The binder covers a largely hydrophobic surface of a lipocalin-like domain-containing protein from Flavobacteriaceae, where strands and loops present aromatic and aliphatic side chains beside a few aspartates.

Target: MKKILILFLSLSLFTACSDDDDASVEGNIVGTWLLVEANNVPGFTVNECTGRSTITFNADNTASSTFYTMVEDNCVSDTDSGTWSSSSSSQYTIKIPGFDDPVTGTVVFNNENKFTFTPNMLPGSSLTFERN

Starting design, an 81-residue helical minibinder: QIFPNIKFKSPEAKKAYEKLQKAFENGSPEFVKETKKLLKLLKDNATEEEKEKVAISLGRAFQKGGFGDFLYFLQMLALLQ

Predicted structure:
């Protein structure tokens, strides 16, 4: 009888810990997001210039971006447009007109204001964005 | 320099790299197609050091065209995997 009581207490603790998964985590990608980190991306770093770059996801499934880069000591920008979609809570696709292949990957929300995108075809690399 | 001189063990890799550099410098509409050809060749015919040097050059080249081109560069990197 005493050994059985100890096992039930352990199970109660596990049940209490699993309650957090139910409520919390559907991030909303709609909005404007600042590029804050690039992990393991050859030839690219986030710095004072490139870290000004943004991407906007609209509720109508359009997207736009302003990308900053250094050209001869000047931080210049270029604007782009496209579309986005999702096939699940964590699988997102971005399509740019004029290119054949869309980019699909995993979006993980750290919180409502921060996500990390990992391309499916390049799982060792990622981009992190914060809501602007 | 976006496309530095890279020493390849494979003569085919060297030729493909030079062709890609010329396509970039000339603003050729074939640049993306030539990038795919080079990366597919390098997967089986280049050292990890050669692949890394080419990947760095491509990262620099594609970011010049905006975020759309940068996302496409990420797609191209997968061809080296």
């Amino acid at each position: 009888m005493k050994k059985i009581l100890i096992l039930f207490l352990s199970l109660s603790l596990f049940t209490a810990c699993s309650d957090d998964d139910d409520a919390s985590v559907e991030g909303n990608i709609v909005g404007t997001w600042l590029l804050v980190e690039a992990n393991n991306v050859p030839g690219f770093t986030v710095n004072e210039c490139t870290g000004r770059s943004t991407i906007t996801f609209n509720a109508d499934n359009t997207a736009s971006s302003t990308f900053y880069t250094m050209v001869e000591d000047n931080c210049v920008s270029d604007t782009d447009s496209g579309t986005w979609s999702s096939s699940s809570s964590s699988q997102y696709t971005i399509k740019i007109p004029g290119f054949d292949d869309p980019v699909t990957g995993t979006v993980v929300f750290n919180n409502e204001n921060k996500f990390t995108f990992t391309p499916n075809m390049l799982p060792g690399s990622s981009l992190t964005f914060e809501r602007n | 320099q976006i496309f530095p001189n890279i020493k390849f063990k494979s003569p085919e890799a060297k030729k493909a790299y030079e062709k890609l550099q010329k396509a970039f410098e000339n603003g050729s509409p074939e640049f993306v197609k030539e990038t795919k050809k080079l990366l597919k060749l390098l997967k089986d015919n280049a050292t990890e050091e050669e692949k890394e040097k080419v990947a760095i050059s491509l990262g620099r080249a594609f970011q010049k065209g905006g975020f759309g081109d940068f996302l496409y560069f990420l797609q191209m990197l997968a061809l080296l995997q």

Structures and outcomes are computed, not measured: each effect reflects how a structure prediction model scores the interface. Each design is compared with the current lead, initially the starting sequence.

## Design 1: position 70

The replacement is phenylalanine 70 to tryptophan, in binder helix 4. The phenylalanine rests against target Val41, Phe44, Phe67 and Leu127. Predicted affinity falls, and phenylalanine stays. Tryptophan keeps all these partners except Val41, suggesting that its larger ring fits less comfortably.

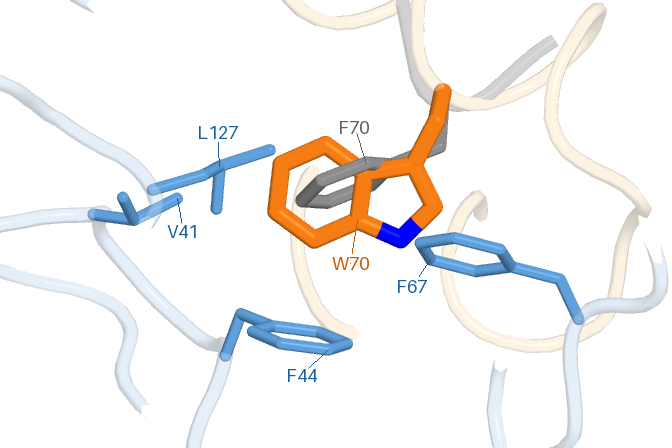
Phenylalanine 70 (gray) to tryptophan (orange), with target Val41, Phe44, Phe67 and Leu127 (blue). These views use one predicted model apiece and draw its polar contacts as dashes; the text goes by what most predictions agree on, which may be fewer bonds.

## Design 2: positions 71 and 72

Helix 4 receives leucine 71 to glutamate and tyrosine 72 to isoleucine. The leucine touches target Ile94 and Val103, the tyrosine Phe99. The ranking is essentially unchanged, and neither is kept. In a different pose, the glutamate meets target Ile96, Phe99 and the like-charged Asp80, while the isoleucine lacks a lasting partner. Repositioning may accommodate the charge.

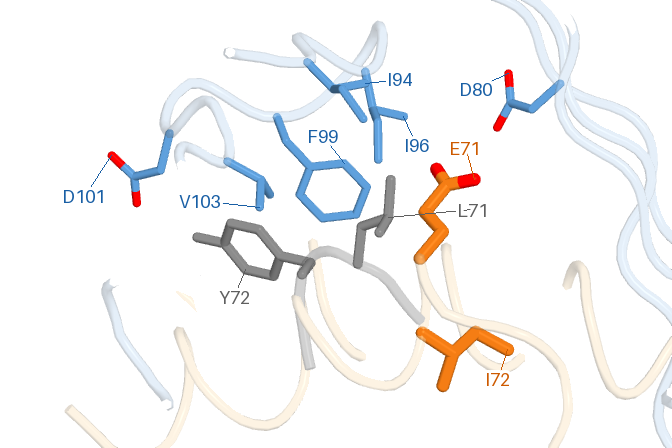
Leucine 71 to glutamate and tyrosine 72 to isoleucine, with target Asp80, Ile94, Phe99 and Val103.

## Design 3: position 9

Lysine 9 to serine alters a binder loop outside the interface. The replacement is predicted to be harmless but brings no gain, and is dropped. Serine likewise leaves the target alone.

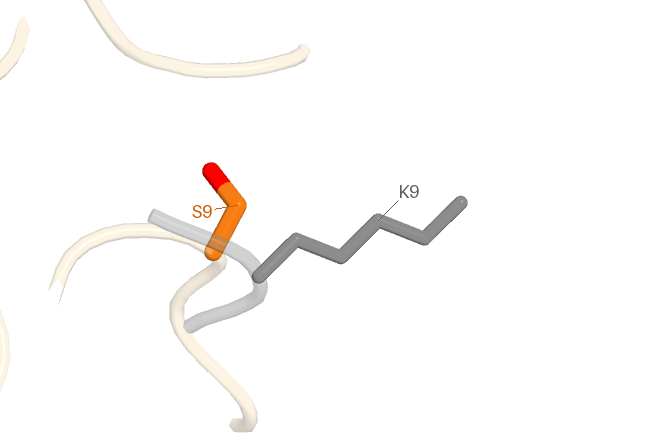
Lysine 9 to serine, with no target residue nearby.

## Design 4: positions 63 and 70

Glutamine 63 to glutamate, in helix 3, accompanies phenylalanine 70 to aspartate. Both original residues touch target Phe44, the phenylalanine also Val41, Phe67 and Leu127. The design ranks far worse and is discarded. The model cannot place it reliably, plausibly because burying carboxylates against nonpolar groups is costly.

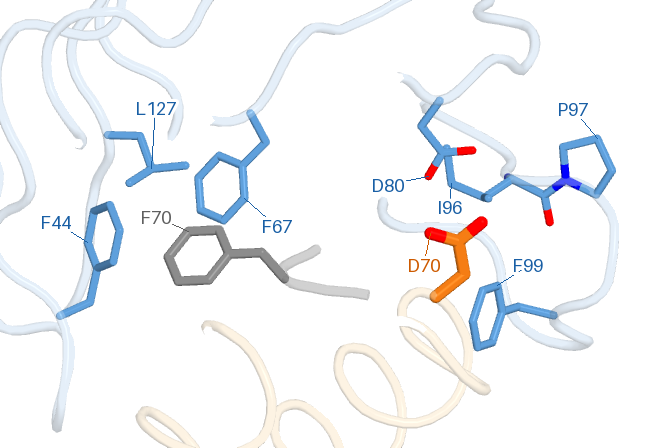
Phenylalanine 70 to aspartate, overlaid on the earlier pose, with target Phe44, Phe67 and Leu127.

## Design 5: positions 67 and 69

The replacements, both in helix 4, are phenylalanine 67 to asparagine and aspartate 69 to phenylalanine. Binder Phe67 has no consistent partner here, and Asp69 grazes target Asp80 and Phe99. The result is inferior by the score, so the current lead stands. Binder Asn67 stays unengaged, Phe69 brushes target Phe67, and Tyr72 gains target Ile96. These contacts do not explain the decline.

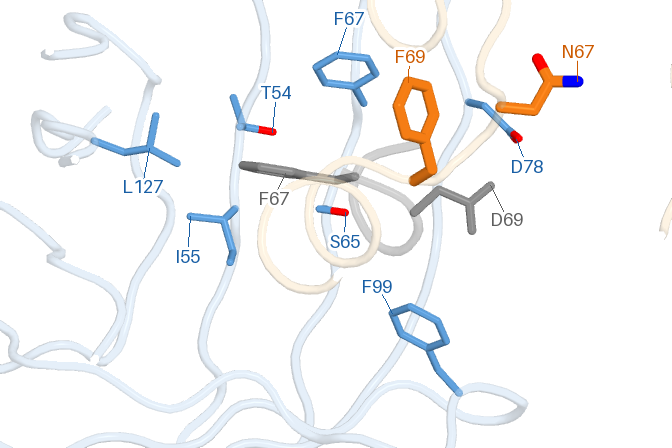
Phenylalanine 67 to asparagine and aspartate 69 to phenylalanine, with target Ile55, Phe67 and Phe99.

## Design 6: positions 63 and 77

Glutamine 63 to valine is paired with leucine 77 to lysine. The glutamine lies against target Phe44, and the leucine, in helix 4, against Pro42 and Leu122. Predicted affinity falls steeply, and both are rejected. No dependable pose emerges. A charge at a nonpolar contact may be responsible, as may losing the glutamine.

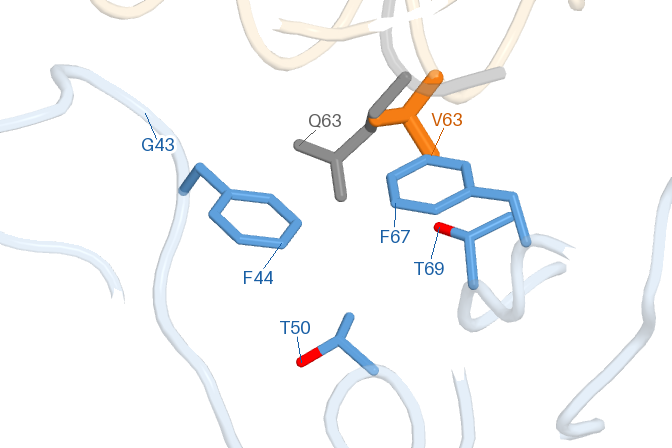
Glutamine 63 to valine, overlaid on the earlier pose, with target Gly43, Phe44 and Thr69.

## Design 7: positions 71 and 73

Helix 4 takes leucine 71 to proline and phenylalanine 73 to glutamine. The leucine meets target Ile94 and Val103, the phenylalanine Val41. By the model, this design is far less likely to bind, and it is set aside. Its placement is uncertain. Proline probably disrupts the helix, and both replacements remove hydrophobic surface.

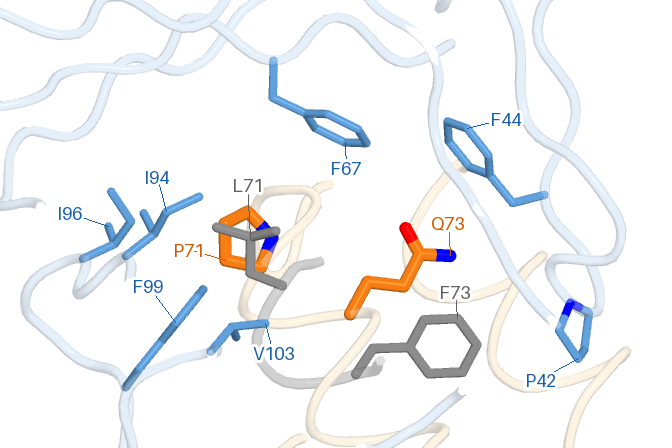
Leucine 71 to proline and phenylalanine 73 to glutamine, with target Pro42, Ile94 and Val103.

## Design 8: positions 56 and 75

Isoleucine 56 to arginine, in helix 3, joins glutamine 75 to asparagine, in helix 4. The isoleucine skims target Pro42 and Gly43. The glutamine touches target Val103 and Met121 and hydrogen-bonds to the Asp101 backbone. Predicted affinity rises, making this the current lead. Arginine settles against Pro42 and Gly43, asparagine makes only glancing contacts, and binder Gln81 leaves target Leu122. Better loop coverage may outweigh those losses, though neither replacement is isolated.

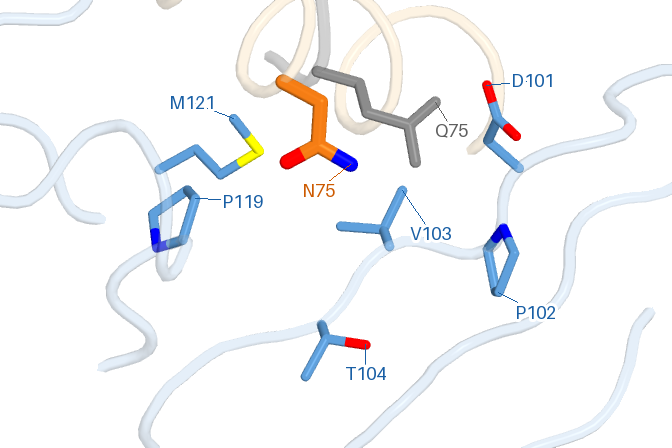
Glutamine 75 to asparagine, with target Asp101, Pro102, Val103 and Met121.

## Design 9: positions 15 and 42

Lysine 15 to glutamate and leucine 42 to alanine change residues of helices 1 and 2 that do not engage the target. The design ranks better, and both carry forward. Neither new residue joins the interface, so contacts offer no explanation.

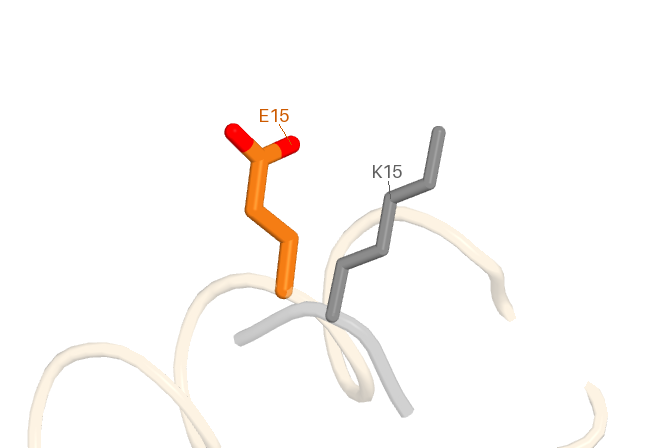
Lysine 15 to glutamate, with no target residue nearby.

## Design 10: positions 60 and 81

Arginine 60 to proline comes with glutamine 81 to alanine. The arginine leans on target Gly43, while the terminal glutamine now lacks a partner. The pair is predicted to be very harmful and is dropped. The model finds no convincing arrangement, perhaps because proline distorts helix 3.

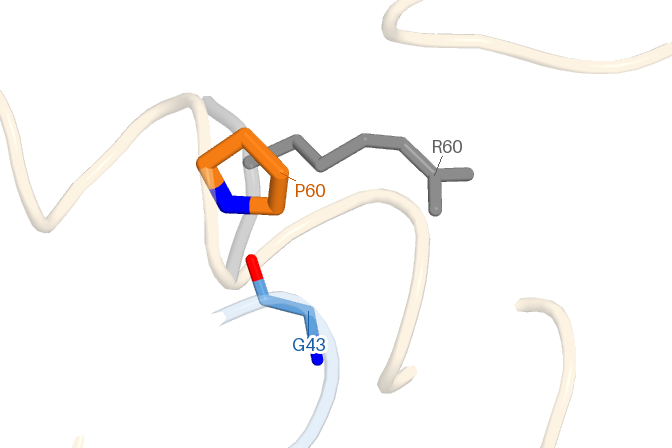
Arginine 60 to proline, overlaid on the earlier pose, with target Gly43.

## Design 11: positions 64 and 70

This design combines lysine 64 to arginine, in helix 3, with phenylalanine 70 to leucine. The lysine hydrogen-bonds to the backbone of target Met70, and the phenylalanine contacts Val41, Phe44, Phe67 and Leu127. Superior by the score, the design becomes the current lead. Arginine meets target Val71, and leucine retains Phe44 and Phe67. Binder Phe67, Leu71 and Leu74 gain target Leu35, Phe117 and Val41, respectively. A smaller hydrophobic residue may let helix 4 seat more deeply, although arginine could also contribute.

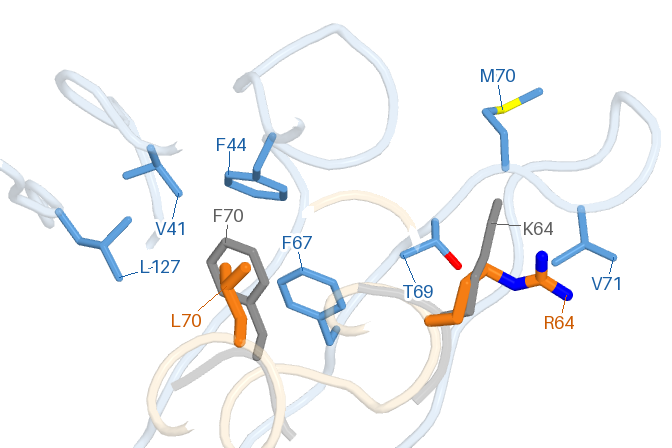
Lysine 64 to arginine and phenylalanine 70 to leucine, with target Phe44, Phe67, Met70 and Val71.

## Design 12: positions 32 and 56

Valine 32 to threonine, in helix 2, accompanies the reversion of arginine 56 to isoleucine. The valine touches target Phe99, the arginine Pro42 and Gly43. Predicted affinity falls sharply, and neither is kept. In a shifted pose, threonine loses Phe99 and isoleucine only skims the loop. Binder Lys36 loses its salt bridge to target Asp101, and Gln63 switches its hydrogen bonding from target Gly43 to Thr45. Either original residue may help hold the binder's orientation.

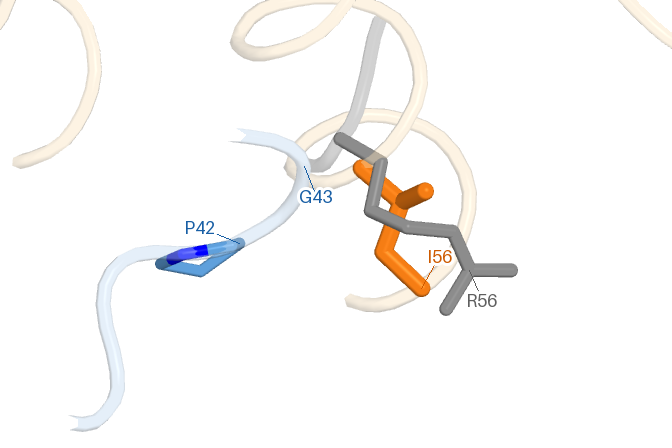
Arginine 56 to isoleucine, with target Pro42 and Gly43.

## Design 13: position 69

Aspartate 69 to alanine changes a residue lying against target Phe99. The replacement is predicted to be helpful and joins the current lead. Alanine keeps that contact, although binder Lys36 and Tyr72 lose their polar links to target Asp101. Removing a negative charge probably suits an aromatic ring flanked by target aspartates.

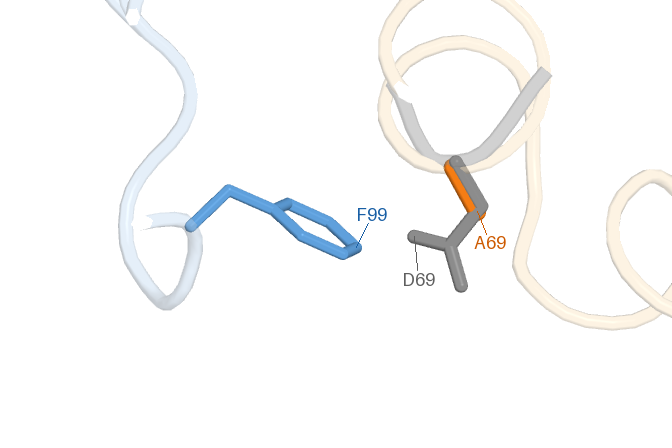
Aspartate 69 to alanine, with target Phe99.

## Design 14: positions 64 and 72

Here the replacements are arginine 64 to proline and tyrosine 72 to glutamine. The arginine contacts target Val71, while the tyrosine touches Phe99 and hydrogen-bonds to Asp100. The design ranks much worse and is discarded. Proline disengages, and glutamine keeps only Phe99. Hydrogen bonds from binder Gln63 and Gly68 to target Gly43 and Asp80 also disappear, suggesting local backbone distortion.

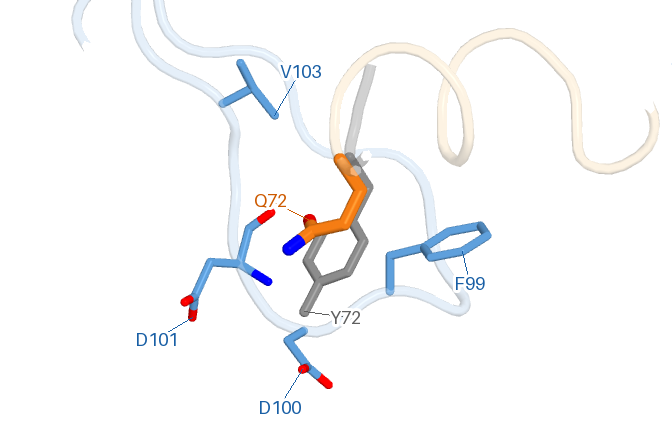
Tyrosine 72 to glutamine, with target Phe99, Asp100 and Asp101.

## Design 15: position 67

The replacement is phenylalanine 67 to arginine. This binder ring now sits among target strand residues Leu35, Ser53, Thr54, Ile55, Ser65, Phe67 and Phe129. Binding becomes far less likely, by the model, so phenylalanine stays. The pose shifts, with arginine merely brushing target Asp78, Asp80 and Phe99. The mostly nonpolar pocket apparently cannot accommodate its charge.

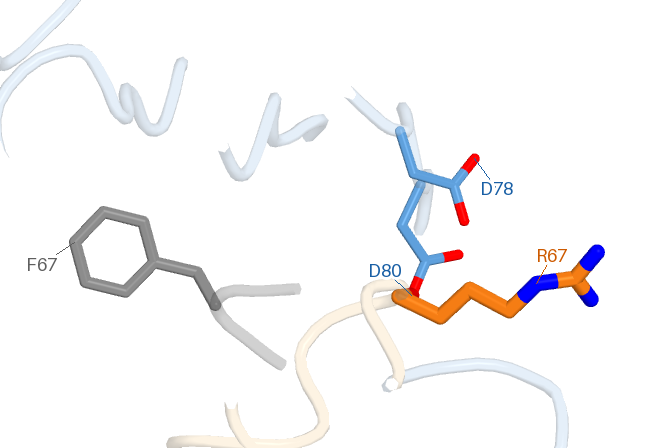
Phenylalanine 67 to arginine, the earlier binder overlaid on the new pose, with target Asp78 and Asp80.

## Design 16: positions 56 and 64

Helix 3 receives arginine 56 to valine and arginine 64 to alanine. The former arginine covers target Pro42 and Gly43, the latter Val71. Predicted affinity falls, and both arginines remain. Valine reaches only Gly43 and alanine has no lasting partner, suggesting that length matters at one or both positions.

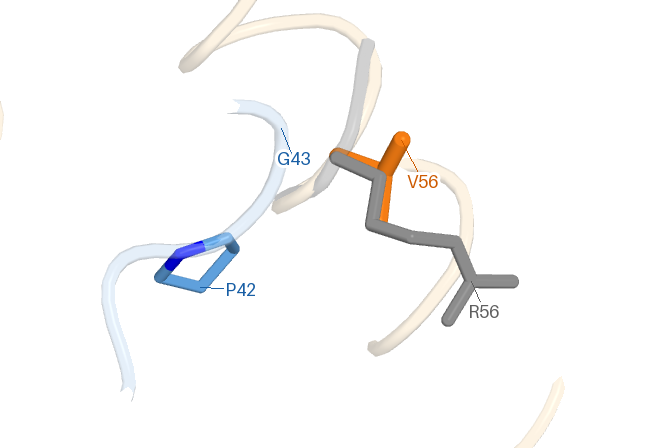
Arginine 56 to valine, with target Pro42 and Gly43.

## What the predictions favor

Design 13 is the best overall and ranks far better than the start. It carries the new residues Glu15, Ala42, Arg56, Arg64, Ala69, Leu70 and Asn75.

Final sequence: QIFPNIKFKSPEAKEAYEKLQKAFENGSPEFVKETKKLLKLAKDNATEEEKEKVARSLGRAFQRGGFGALLYFLNMLALLQ

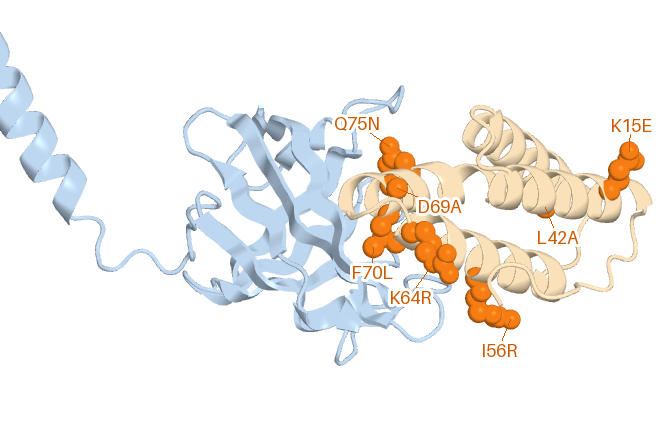
The final complex, target pale blue and binder pale orange, with side chains that differ from the start as orange spheres.

The predictions favor a hydrophobic face on binder helix 4: phenylalanine at 67 in the strand pocket, leucine-sized side chains at 70, 71, 74 and 77, and a small neutral residue at 69. Around this core, the best design has tyrosine at 72 and glutamine at 63, each combining packing with hydrogen bonding, and long arginines at 56 and 64. Much of this evidence comes from paired replacements, and position 74 is supported by contacts alone.

The predictions argue against prolines in helices 3 and 4, tryptophan at 70, and charge at 67 or 69, and probably at 70 or 77 as well.